The target is a YopX family protein from Vagococcus, and the sequence used here may be one domain of it. The binder is a nanobody. Residues are numbered sequentially along each chain, not by an antibody scheme.

Target sequence: MREIKFRGKCILTGDWIYGSLISFDEQCKFIFQGHESASSSTFADLVRNKMVMVEPGSVGQYTGLKDKNGVEIFEGDILCGWIGSHWHSGEDKFEEVVKYDEKTASYNFPAIEVRHGDLRVIGNIFESGEILNDSENPELLETKKSS

Starting design: QVQLVESGGGLVQAGDSLRLSCAASGRTSSIVTMAWFRQAPGKEREFVAAITSRTGYTYYADSVRGRFTISKDNAKNTVNLRMNSLKSEDTAIYYCAADTSDPYPIFFGPEDYDYWGQGTQVTVSS

Predicted starting complex, target first:
């Protein structure tokens, strides 16, 4: 059975939160952070500690696939690698943002690439500044706020 | 340990705009979320808008979404509420509030805020 989970950026910390998506409306989305024994906590405690409000635009679904390094591939990730033979100089570079196509019930990276060991996650569209820019600029996502 | 002072209230006509400011002082680095609440006569204090300190994420009550804008000015330690297209139903005392704990999820009830200003009156005449 394919694992069904989502990620989103916590509105308080900016950290990625992983789990079940609960969507109330356009601006009010939460991720429930996986499971713990419900018998060890009250419902109020579970909501307070395990249900995290996330930035709606950052929400993405897990594809069910991992790259060659074991990194889980989510919608909004940037996959990079090479298509074709490694022993030929004619290989083409592949770089795409992961998106789901309902018409084909599949993701937009090459389905014939059962050789997924040639593709890896290099970043995502929500943190491309962190991957493409030096990490010593920690307020890059927050510069629009002037804070 | 945190002091909040609101300003900018007053009497305006329906359809006008108004800008409220909340100046924070003291241990402002401990603030996680700043919010505006309002209380009309005979009603409970209700949530209006919030802004998170670290990420700058904004959230609005349905009754004000699209008309009000919350913003912050970190240089002045202020949070502003720009209120456009004011209606008589917006008449209330507006309170600035600060949460210095680390709640998950964001709570929209007044019990989740540790510090409060004294309030500023906004009156919208028709």
């Amino acid at each position: 059975m394919r694992e069904i989970k989502f990620r989103g950026k916590c509105i308080l910390t900016g950290d990625w939160i992983y789990g079940s998506l609960i969507s109330f409306d356009e601006q009010c989305k939460f991720i429930f952070q996986g499971h713990e024994s419900a018998s060890s906590s009250t419902f109020a405690d579970l909501v307070r500690n395990k249900m995290v409000m996330v930035e709606p635009g950052s929400v993405g679904q897990y594809t069910g696939l991992k790259d060659k390094n074991g990194v889980e591939i989510f919608e909004g990730d940037i996959l990079c690698g090479w298509i074709g033979s490694h022993w030929h100089s004619g290989e083409d570079k592949f770089e795409e943002v992961v998106k789901y196509d309902e018409k084909t019930a599949s993701y937009n990276f090459p389905a014939i690439e059962v050789r997924h060991g040639d593709l890896r996650v290099i970043g995502n569209i929500f943190e491309s500044g962190e991957i493409l820019n030096d990490s010593e600029n920690p307020e890059l996502l927050e510069t629009k706020k002037s804070s | 340990q945190v002091q909040l002072v609101e300003s900018g209230g007053g009497l305006v006509q329906a359809g006008d705009s108004l800008r409220l400011s909340c100046a924070a002082s003291g241990r402002t680095s401990s603030i996680v979320t700043m919010a505006w609440f309002r209380q009309a006569p005979g009603k409970e204090r209700e949530f209006v808008a919030a802004i998170t300190s670290r990420t700058g994420y904004t959230y609005y009550a349905d009754s004000v979404r699209g008309r009000f804008t919350i913003s912050k000015d970190n240089a002045k330690n202020t949070v502003n509420l720009r209120m456009n297209s004011l209606k008589s139903e917006d008449t209330a005392i507006y309170y600035c509030a600060a949460d210095t704990s680390d709640p998950y999820p964001i709570f929209f009830g007044p019990e989740d805020y540790d510090y409060w200003g004294q309030g500023t009156q906004v009156t919208v005449s028709s």

The starting design sits on a largely hydrophobic face of the target, formed by loop residues I11, L12 and T13 and by strand residues including F30, V52 and M53. From CDR2, the T52 and T55 side chains hydrogen-bond to the backbone of target I11, the R54 side chain does so to that of target T13, Y57 covers target I11, E55 and P56, and Y59 rests on target Q27 and M53. In CDR3, Y104 lies against target V52, P105 against F30, and I106 against I11 and L12. V32 in CDR1 also meets L12. Both the structures and the binding outcomes described here are computed, and none has been tested by experiment.

The first candidate carries Y57->Q and T58->S, both in CDR2. Y57 lies against target I11, E55 and P56, while T58 has no steady contact. It seems that the Y57->Q, T58->S variant is predicted to bind the target less strongly than the running best, which remains the starting design. The variant's pose is too uncertain to read contacts from. A likely reason is that glutamine lacks the broad aromatic surface of tyrosine, though the pair is not separated.

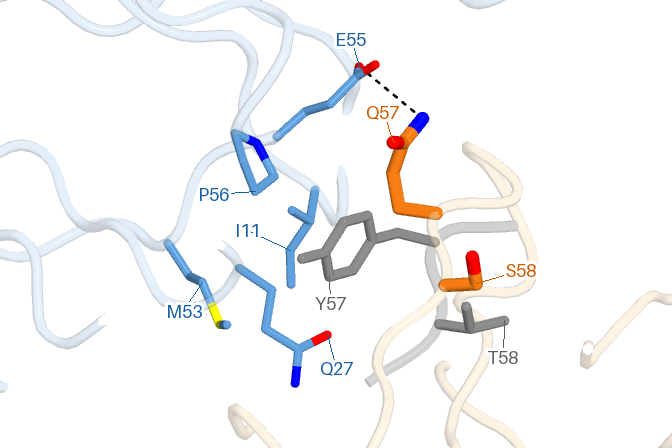
Close-up of Y57->Q and T58->S near target I11, E55 and P56, with the old side chains gray, the new ones orange and the target's residues blue. In every panel, a dashed line is a polar contact in that particular model; the discussion ignores those that don't recur across predictions.

The next candidate combines Y57->D in CDR2 with Y104->W in CDR3, where Y104 packs against target V52. Applied to this binder, the pair is predicted to be detrimental to binding the target, and the starting design is kept. No reliable contacts can be assigned to either new residue. Aspartate would place a negative charge near target E55, a plausible cost, but the share due to tryptophan is unknown.

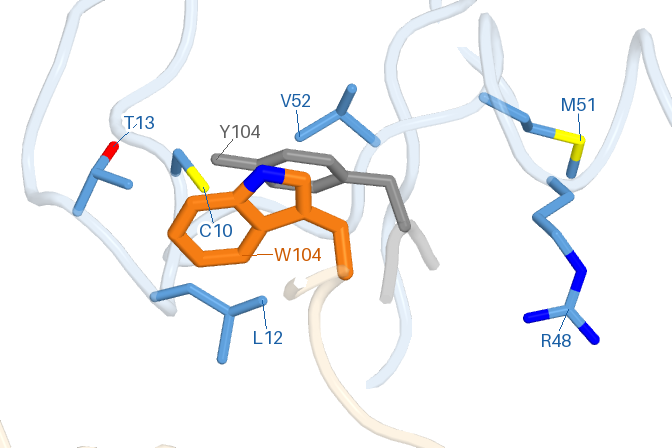
Close-up of Y104->W laid onto the earlier design's pose, near target L12, R48 and V52.

R54->S and P105->M come together in the following candidate. R54 in CDR2 hydrogen-bonds through its side chain to the backbone of target T13; P105 in CDR3 touches target F30. As far as binding the target goes, the pair is predicted to be roughly neutral, so the running best does not change. S54 has only a marginal contact with L12, but M105 reaches F30, V47 and M53, and Y104 gains a backbone-to-backbone hydrogen bond with M53. Perhaps the added hydrophobic contact offsets the lost arginine interaction.

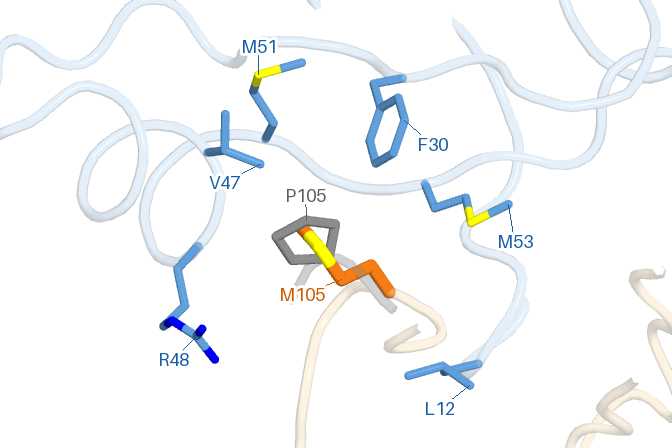
Close-up of P105->M near target F30, V47 and M53.

Another candidate has T33->P in CDR1, where threonine just grazes target L12, and T55->R in CDR2, where threonine packs on I11 and T13 and its side chain hydrogen-bonds to the backbone of I11. T33->P with T55->R in the binder: predicted to be a poorer binder than the running best, and not adopted. The modeled pose is unclear. Arginine is much larger than threonine and charged, which may not suit the space beside I11, but proline could also contribute.

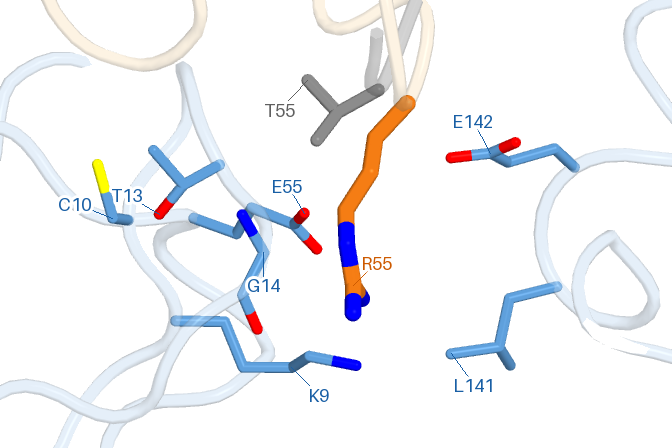
Close-up of T55->R laid onto the earlier design's pose, near target T13, E55 and E142.

Y104->D is made alone, replacing the CDR3 tyrosine that packs on target V52. It seems that the Y104->D variant is predicted to bind the target less strongly than the running best, still the starting design. Its contacts cannot be placed with confidence. Exchanging an aromatic ring for a small, charged side chain next to a valine probably explains the loss.

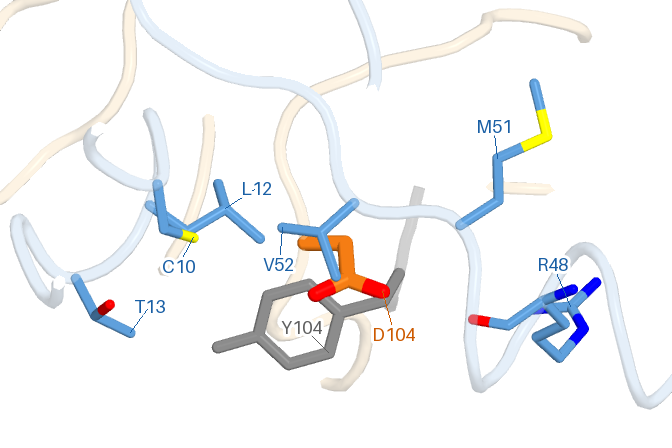
Close-up of Y104->D laid onto the earlier design's pose, near target L12, R48 and V52.

Y57->K is also a single mutation, at the CDR2 tyrosine lying over target I11, E55 and P56. Applied to this binder, Y57->K is predicted to be detrimental to binding the target, and the starting design stands. The model offers no dependable view of K57. A positive charge might have been expected to suit E55, so any such attraction does not appear to make up for the missing aromatic surface.

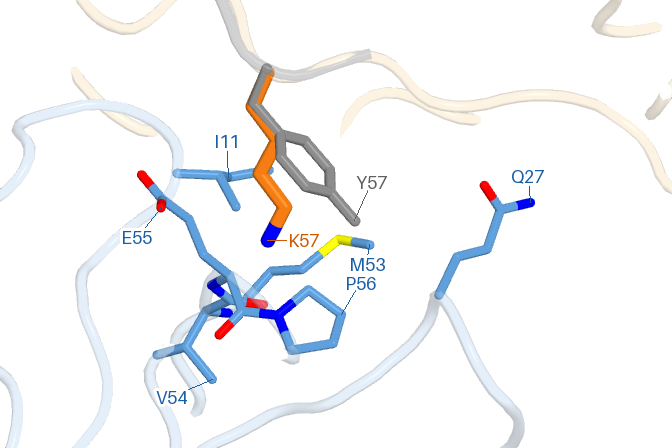
Close-up of Y57->K laid onto the earlier design's pose, near target I11, E55 and P56.

T52->A and Y57->L change two CDR2 residues at once. The T52 side chain hydrogen-bonds to the backbone of target I11 and packs on I11 and L12; Y57 covers I11, E55 and P56. As far as binding the target goes, the pair is predicted to be detrimental, and it is set aside. The new contacts are unresolved. Alanine cannot make the threonine's side-chain hydrogen bond, and leucine has no aromatic ring; either could matter.

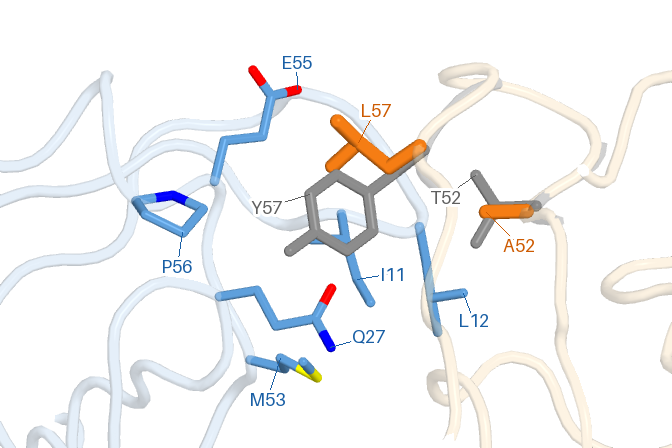
Close-up of T52->A and Y57->L laid onto the earlier design's pose, near target I11, L12, E55 and P56.

The next candidate joins T33->R in CDR1 with P103->Y in CDR3. Both original residues make only slight contact with target L12. T33->R with P103->Y in the binder: predicted to be a better binder than the running best, and it becomes the new one. R33 finds no steady partner, Y103 still only brushes L12, and Y59 now also packs on I11. These small changes do not clearly explain the gain, nor show which mutation supplies it.

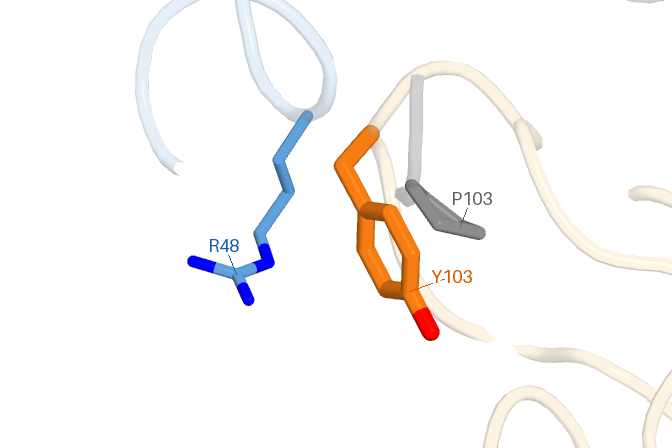
Close-up of P103->Y near target R48.

P105->F and F107->L are then added to that design, both in CDR3. In its model, neither P105 nor F107 has a steady target contact. It seems that the P105->F, F107->L variant is predicted to bind the target more strongly than the running best, and it takes over that role. F105 now packs on target F30, V47 and M53, and Y104 forms a backbone-to-backbone hydrogen bond with M53, while several CDR2 contacts shift. A large aromatic side chain suits this hydrophobic patch. L107 still touches nothing steadily, but its contribution is not isolated.

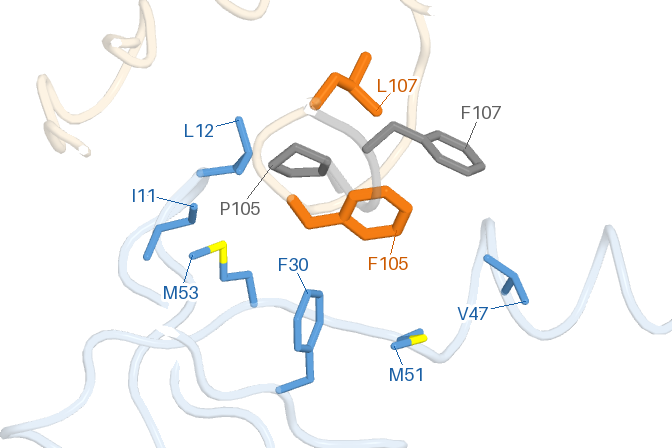
Close-up of P105->F and F107->L near target F30, V47 and M53.

Y104->F and F105->Y alter neighboring CDR3 residues. Y104 packs on target V52 and shares the backbone hydrogen bond with M53; F105 covers F30, V47 and M53. Applied to this binder, the pair is predicted to be strongly detrimental to binding the target, and the running best is retained. F104 spreads over C10, L12, T13 and V52, but the backbone bond disappears, and Y105 shifts to V47 and R48. The added hydroxyl at 105 may fit poorly among hydrophobic side chains, though both mutations are candidates for the blame.

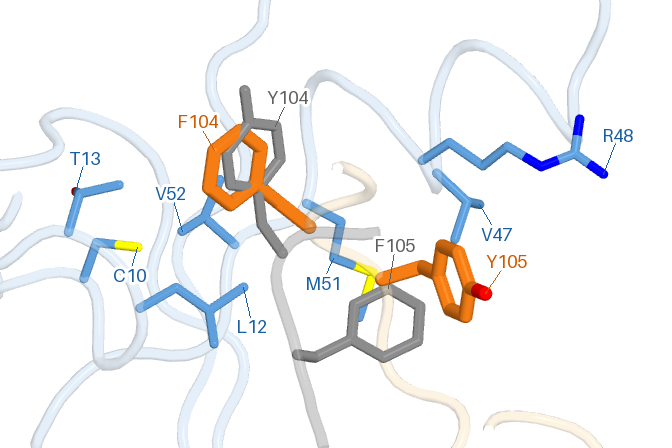
Close-up of Y104->F and F105->Y near target L12, V47, R48 and V52.

V32->Y in CDR1 and T52->I in CDR2 both fall near target L12. V32 packs on it, as does T52, whose side chain also hydrogen-bonds to the backbone of I11. As far as binding the target goes, the pair is predicted to be severely detrimental, and it is not carried forward. No trustworthy contacts emerge. Isoleucine has no side-chain group to replace the threonine hydrogen bond, and the bulkier Y32 may add to the problem.

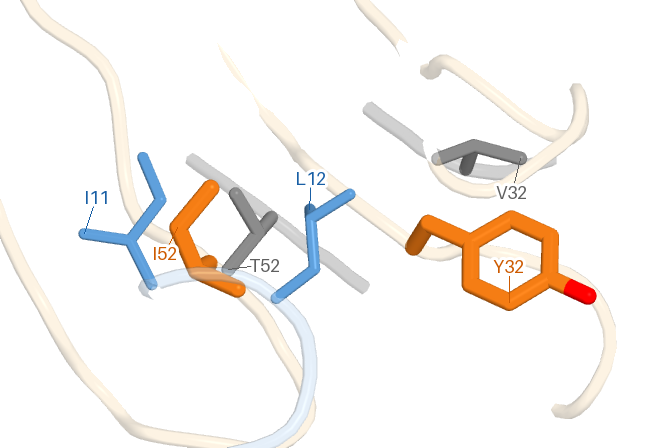
Close-up of V32->Y and T52->I near target I11 and L12.

Y57->V is tested alone, at a point where Y57 packs on target I11 and E55. Y57->V in the binder: predicted to be a far poorer binder than the running best, which is unchanged. V57 still meets I11 and E55, T52 gains packing on I11, and the backbone of Y60 gains a hydrogen bond to Q27. The contact list therefore does not account for the size of the loss; valine's smaller, nonaromatic surface is the likeliest contributor.

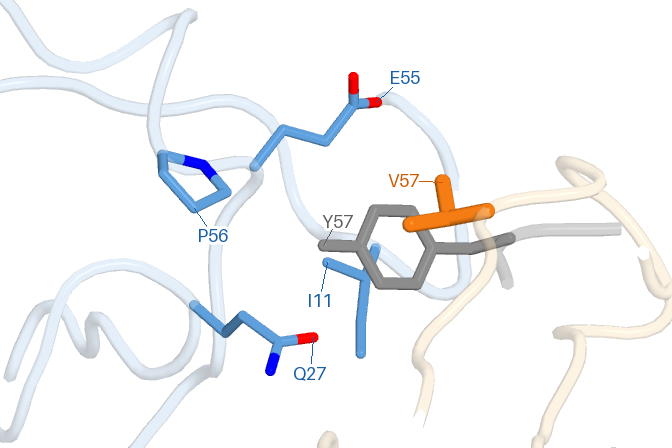
Close-up of Y57->V near target I11, E55 and P56.

F105->T isolates the CDR3 residue packed on target F30, V47 and M53. It seems that the F105->T variant is predicted to bind the target less strongly than the running best, so phenylalanine stays. The T105 side chain hydrogen-bonds to the backbone of V47, R48 and M51, but contact with F30 and M53 is gone, as is the backbone bond between Y104 and M53. Polar contacts seem unable to repay the lost hydrophobic surface.

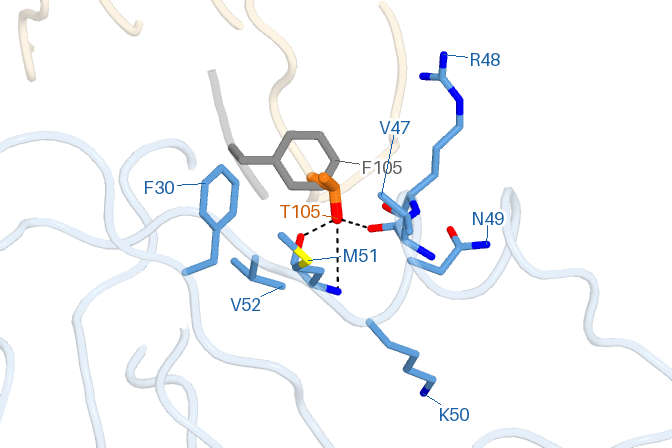
Close-up of F105->T near target F30, V47, R48 and M51, with the old binder laid onto the new pose.

V32->M in CDR1 comes with T55->L in CDR2. V32 packs on target L12; T55 packs on I11, L12 and T13, and its side chain hydrogen-bonds to the backbone of I11. Applied to this binder, the pair is predicted to be detrimental to binding the target, and it is not kept. M32 holds the L12 contact, whereas L55 retains L12 and T13 but loses I11. R54 gains a side-chain hydrogen bond to the backbone of T13. Leucine's inability to hydrogen-bond through its side chain is a reasonable suspect.

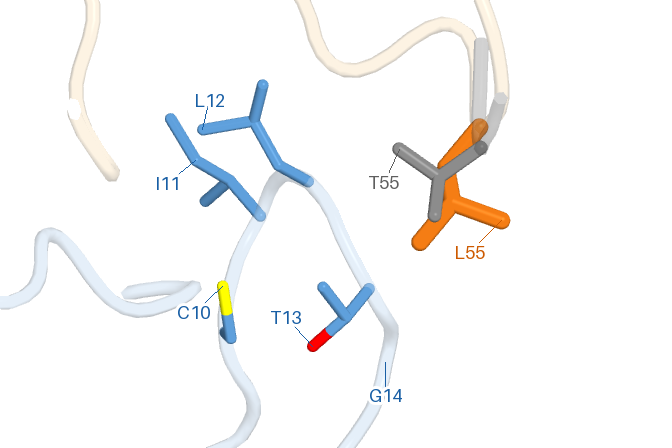
Close-up of T55->L near target I11, L12 and T13.

Y103->Q and Y104->R change two adjacent CDR3 tyrosines. Y103 packs on target R48, and Y104 on V52, with its backbone bonded to M53. As far as binding the target goes, the pair is predicted to be detrimental, and both tyrosines remain. Q103 still packs on R48 and adds a hydrogen bond to it; R104 keeps V52 but loses the M53 bond, and F105 no longer packs on M53. A charged arginine is probably a poor match for V52, although Y103->Q is not excluded as a cause.

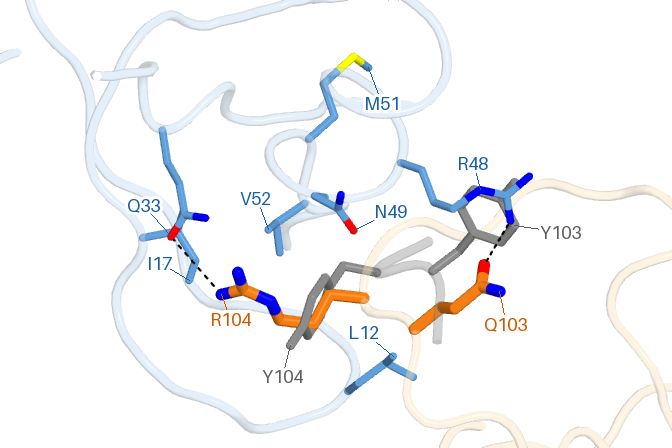
Close-up of Y103->Q and Y104->R near target R48, M51 and V52.

T52->E in CDR2 is paired with F105->L in CDR3. The T52 side chain hydrogen-bonds to the backbone of target I11 and T52 packs on L12; F105 packs on F30, V47 and M53. T52->E with F105->L in the binder: predicted to be a far poorer binder than the running best, and rejected. The resulting contacts are indeterminate. A larger, charged glutamate beside I11 and L12 is a plausible liability, and leucine also gives up the aromatic ring.

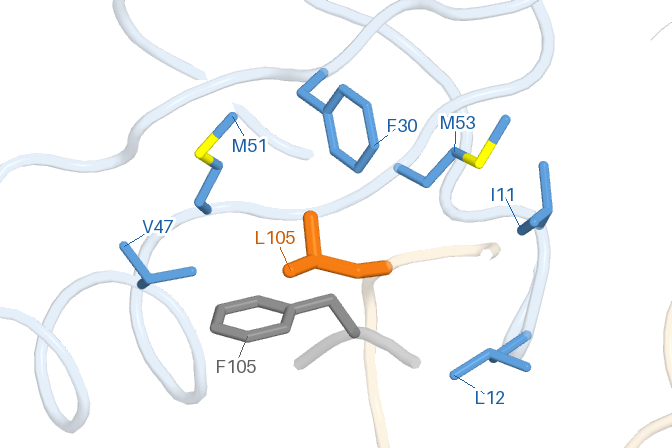
Close-up of F105->L near target F30, V47 and M53.

R54->I and Y104->I join a CDR2 change to a CDR3 one. R54 has only faint contact with target L12 and T13, while Y104 packs on V52 and has the backbone bond to M53. It seems that the R54->I, Y104->I variant is predicted to bind the target far less strongly than the running best, which holds its place. I54 behaves much like R54. I104 still packs on V52, but the backbone bond is lost, and Y59 and F105 both leave M53. The smaller, nonaromatic side chain at 104 may be responsible.

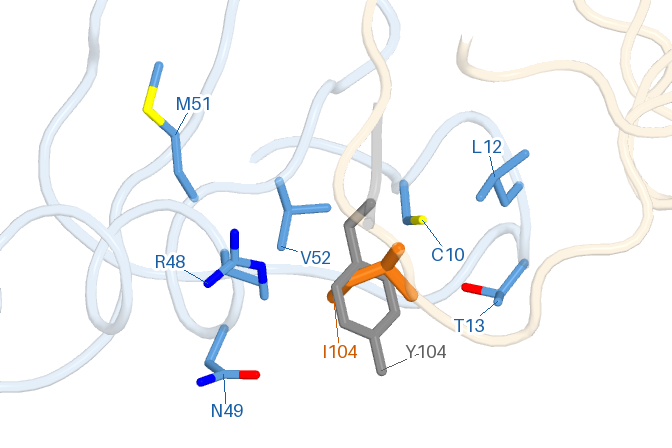
Close-up of Y104->I near target L12, R48 and V52.

R33->T changes a CDR1 arginine that has no steady contact with the target, restoring the residue of the starting design. Applied to this binder, R33->T is predicted to be beneficial for binding the target, and the resulting design becomes the running best. T33 only grazes target L12, while T52 regains packing on I11. One possible reason is that an unpaired charge is removed from the edge of a hydrophobic contact area.

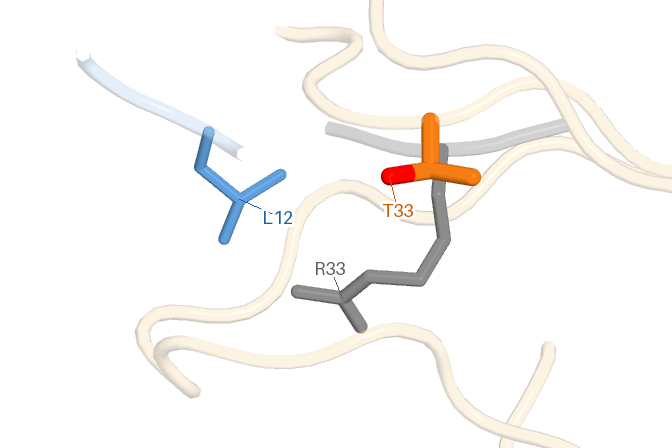
Close-up of R33->T near target L12.

Final design: QVQLVESGGGLVQAGDSLRLSCAASGRTSSIVTMAWFRQAPGKEREFVAAITSRTGYTYYADSVRGRFTISKDNAKNTVNLRMNSLKSEDTAIYYCAADTSDYYFILFGPEDYDYWGQGTQVTVSS

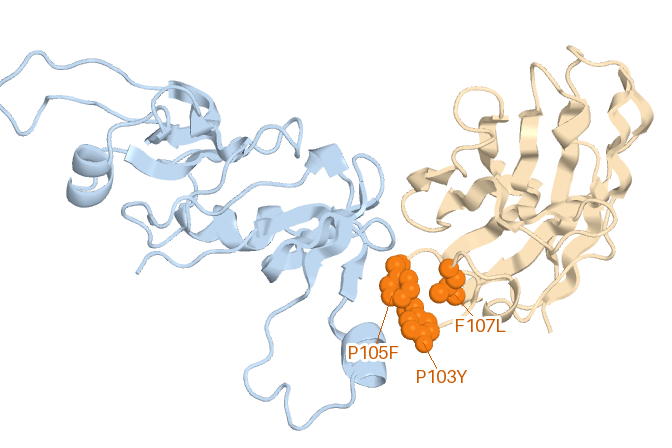
The whole final complex, with the target pale blue, the binder pale orange and the side chains that differ from the start shown as orange spheres.

This last candidate is the overall best, predicted to bind far more strongly than the starting design. It differs by P103->Y, P105->F and F107->L, all in CDR3, and its modeled interface is moderately confident. There, D102 forms a salt bridge with target R48, and Y103 packs on and hydrogen-bonds to the same residue.

The predictions favor a binder that meets this target with aromatic side chains at two CDR3 positions and one in CDR2. Position 105 faces target F30, V47 and M53 and favors phenylalanine: threonine alone is worse despite new hydrogen bonds, while tyrosine and leucine fare badly only in pairs. Methionine, paired with R54->S, roughly matches the proline of the starting design. Position 104, against target V52, favors tyrosine; aspartate alone is worse, and every other replacement arrives in a losing pair. Position 57, over target I11, E55 and P56, also favors tyrosine, since lysine and valine each lose on their own.

Positions 52 and 55 appear to need small side chains that can hydrogen-bond to the backbone of target I11, as threonine does. Larger, charged or purely hydrophobic replacements accompany losses there, but always alongside another mutation. Near target R48, D102 and Y103 offer charge pairing and a hydrogen bond, though their separate value is unproven. At position 33, threonine is preferred to arginine in the later design. Overall, the predictions advise against placing charge or small polar groups where the target presents hydrophobic side chains, and against assuming that a new hydrogen bond will pay for lost aromatic packing.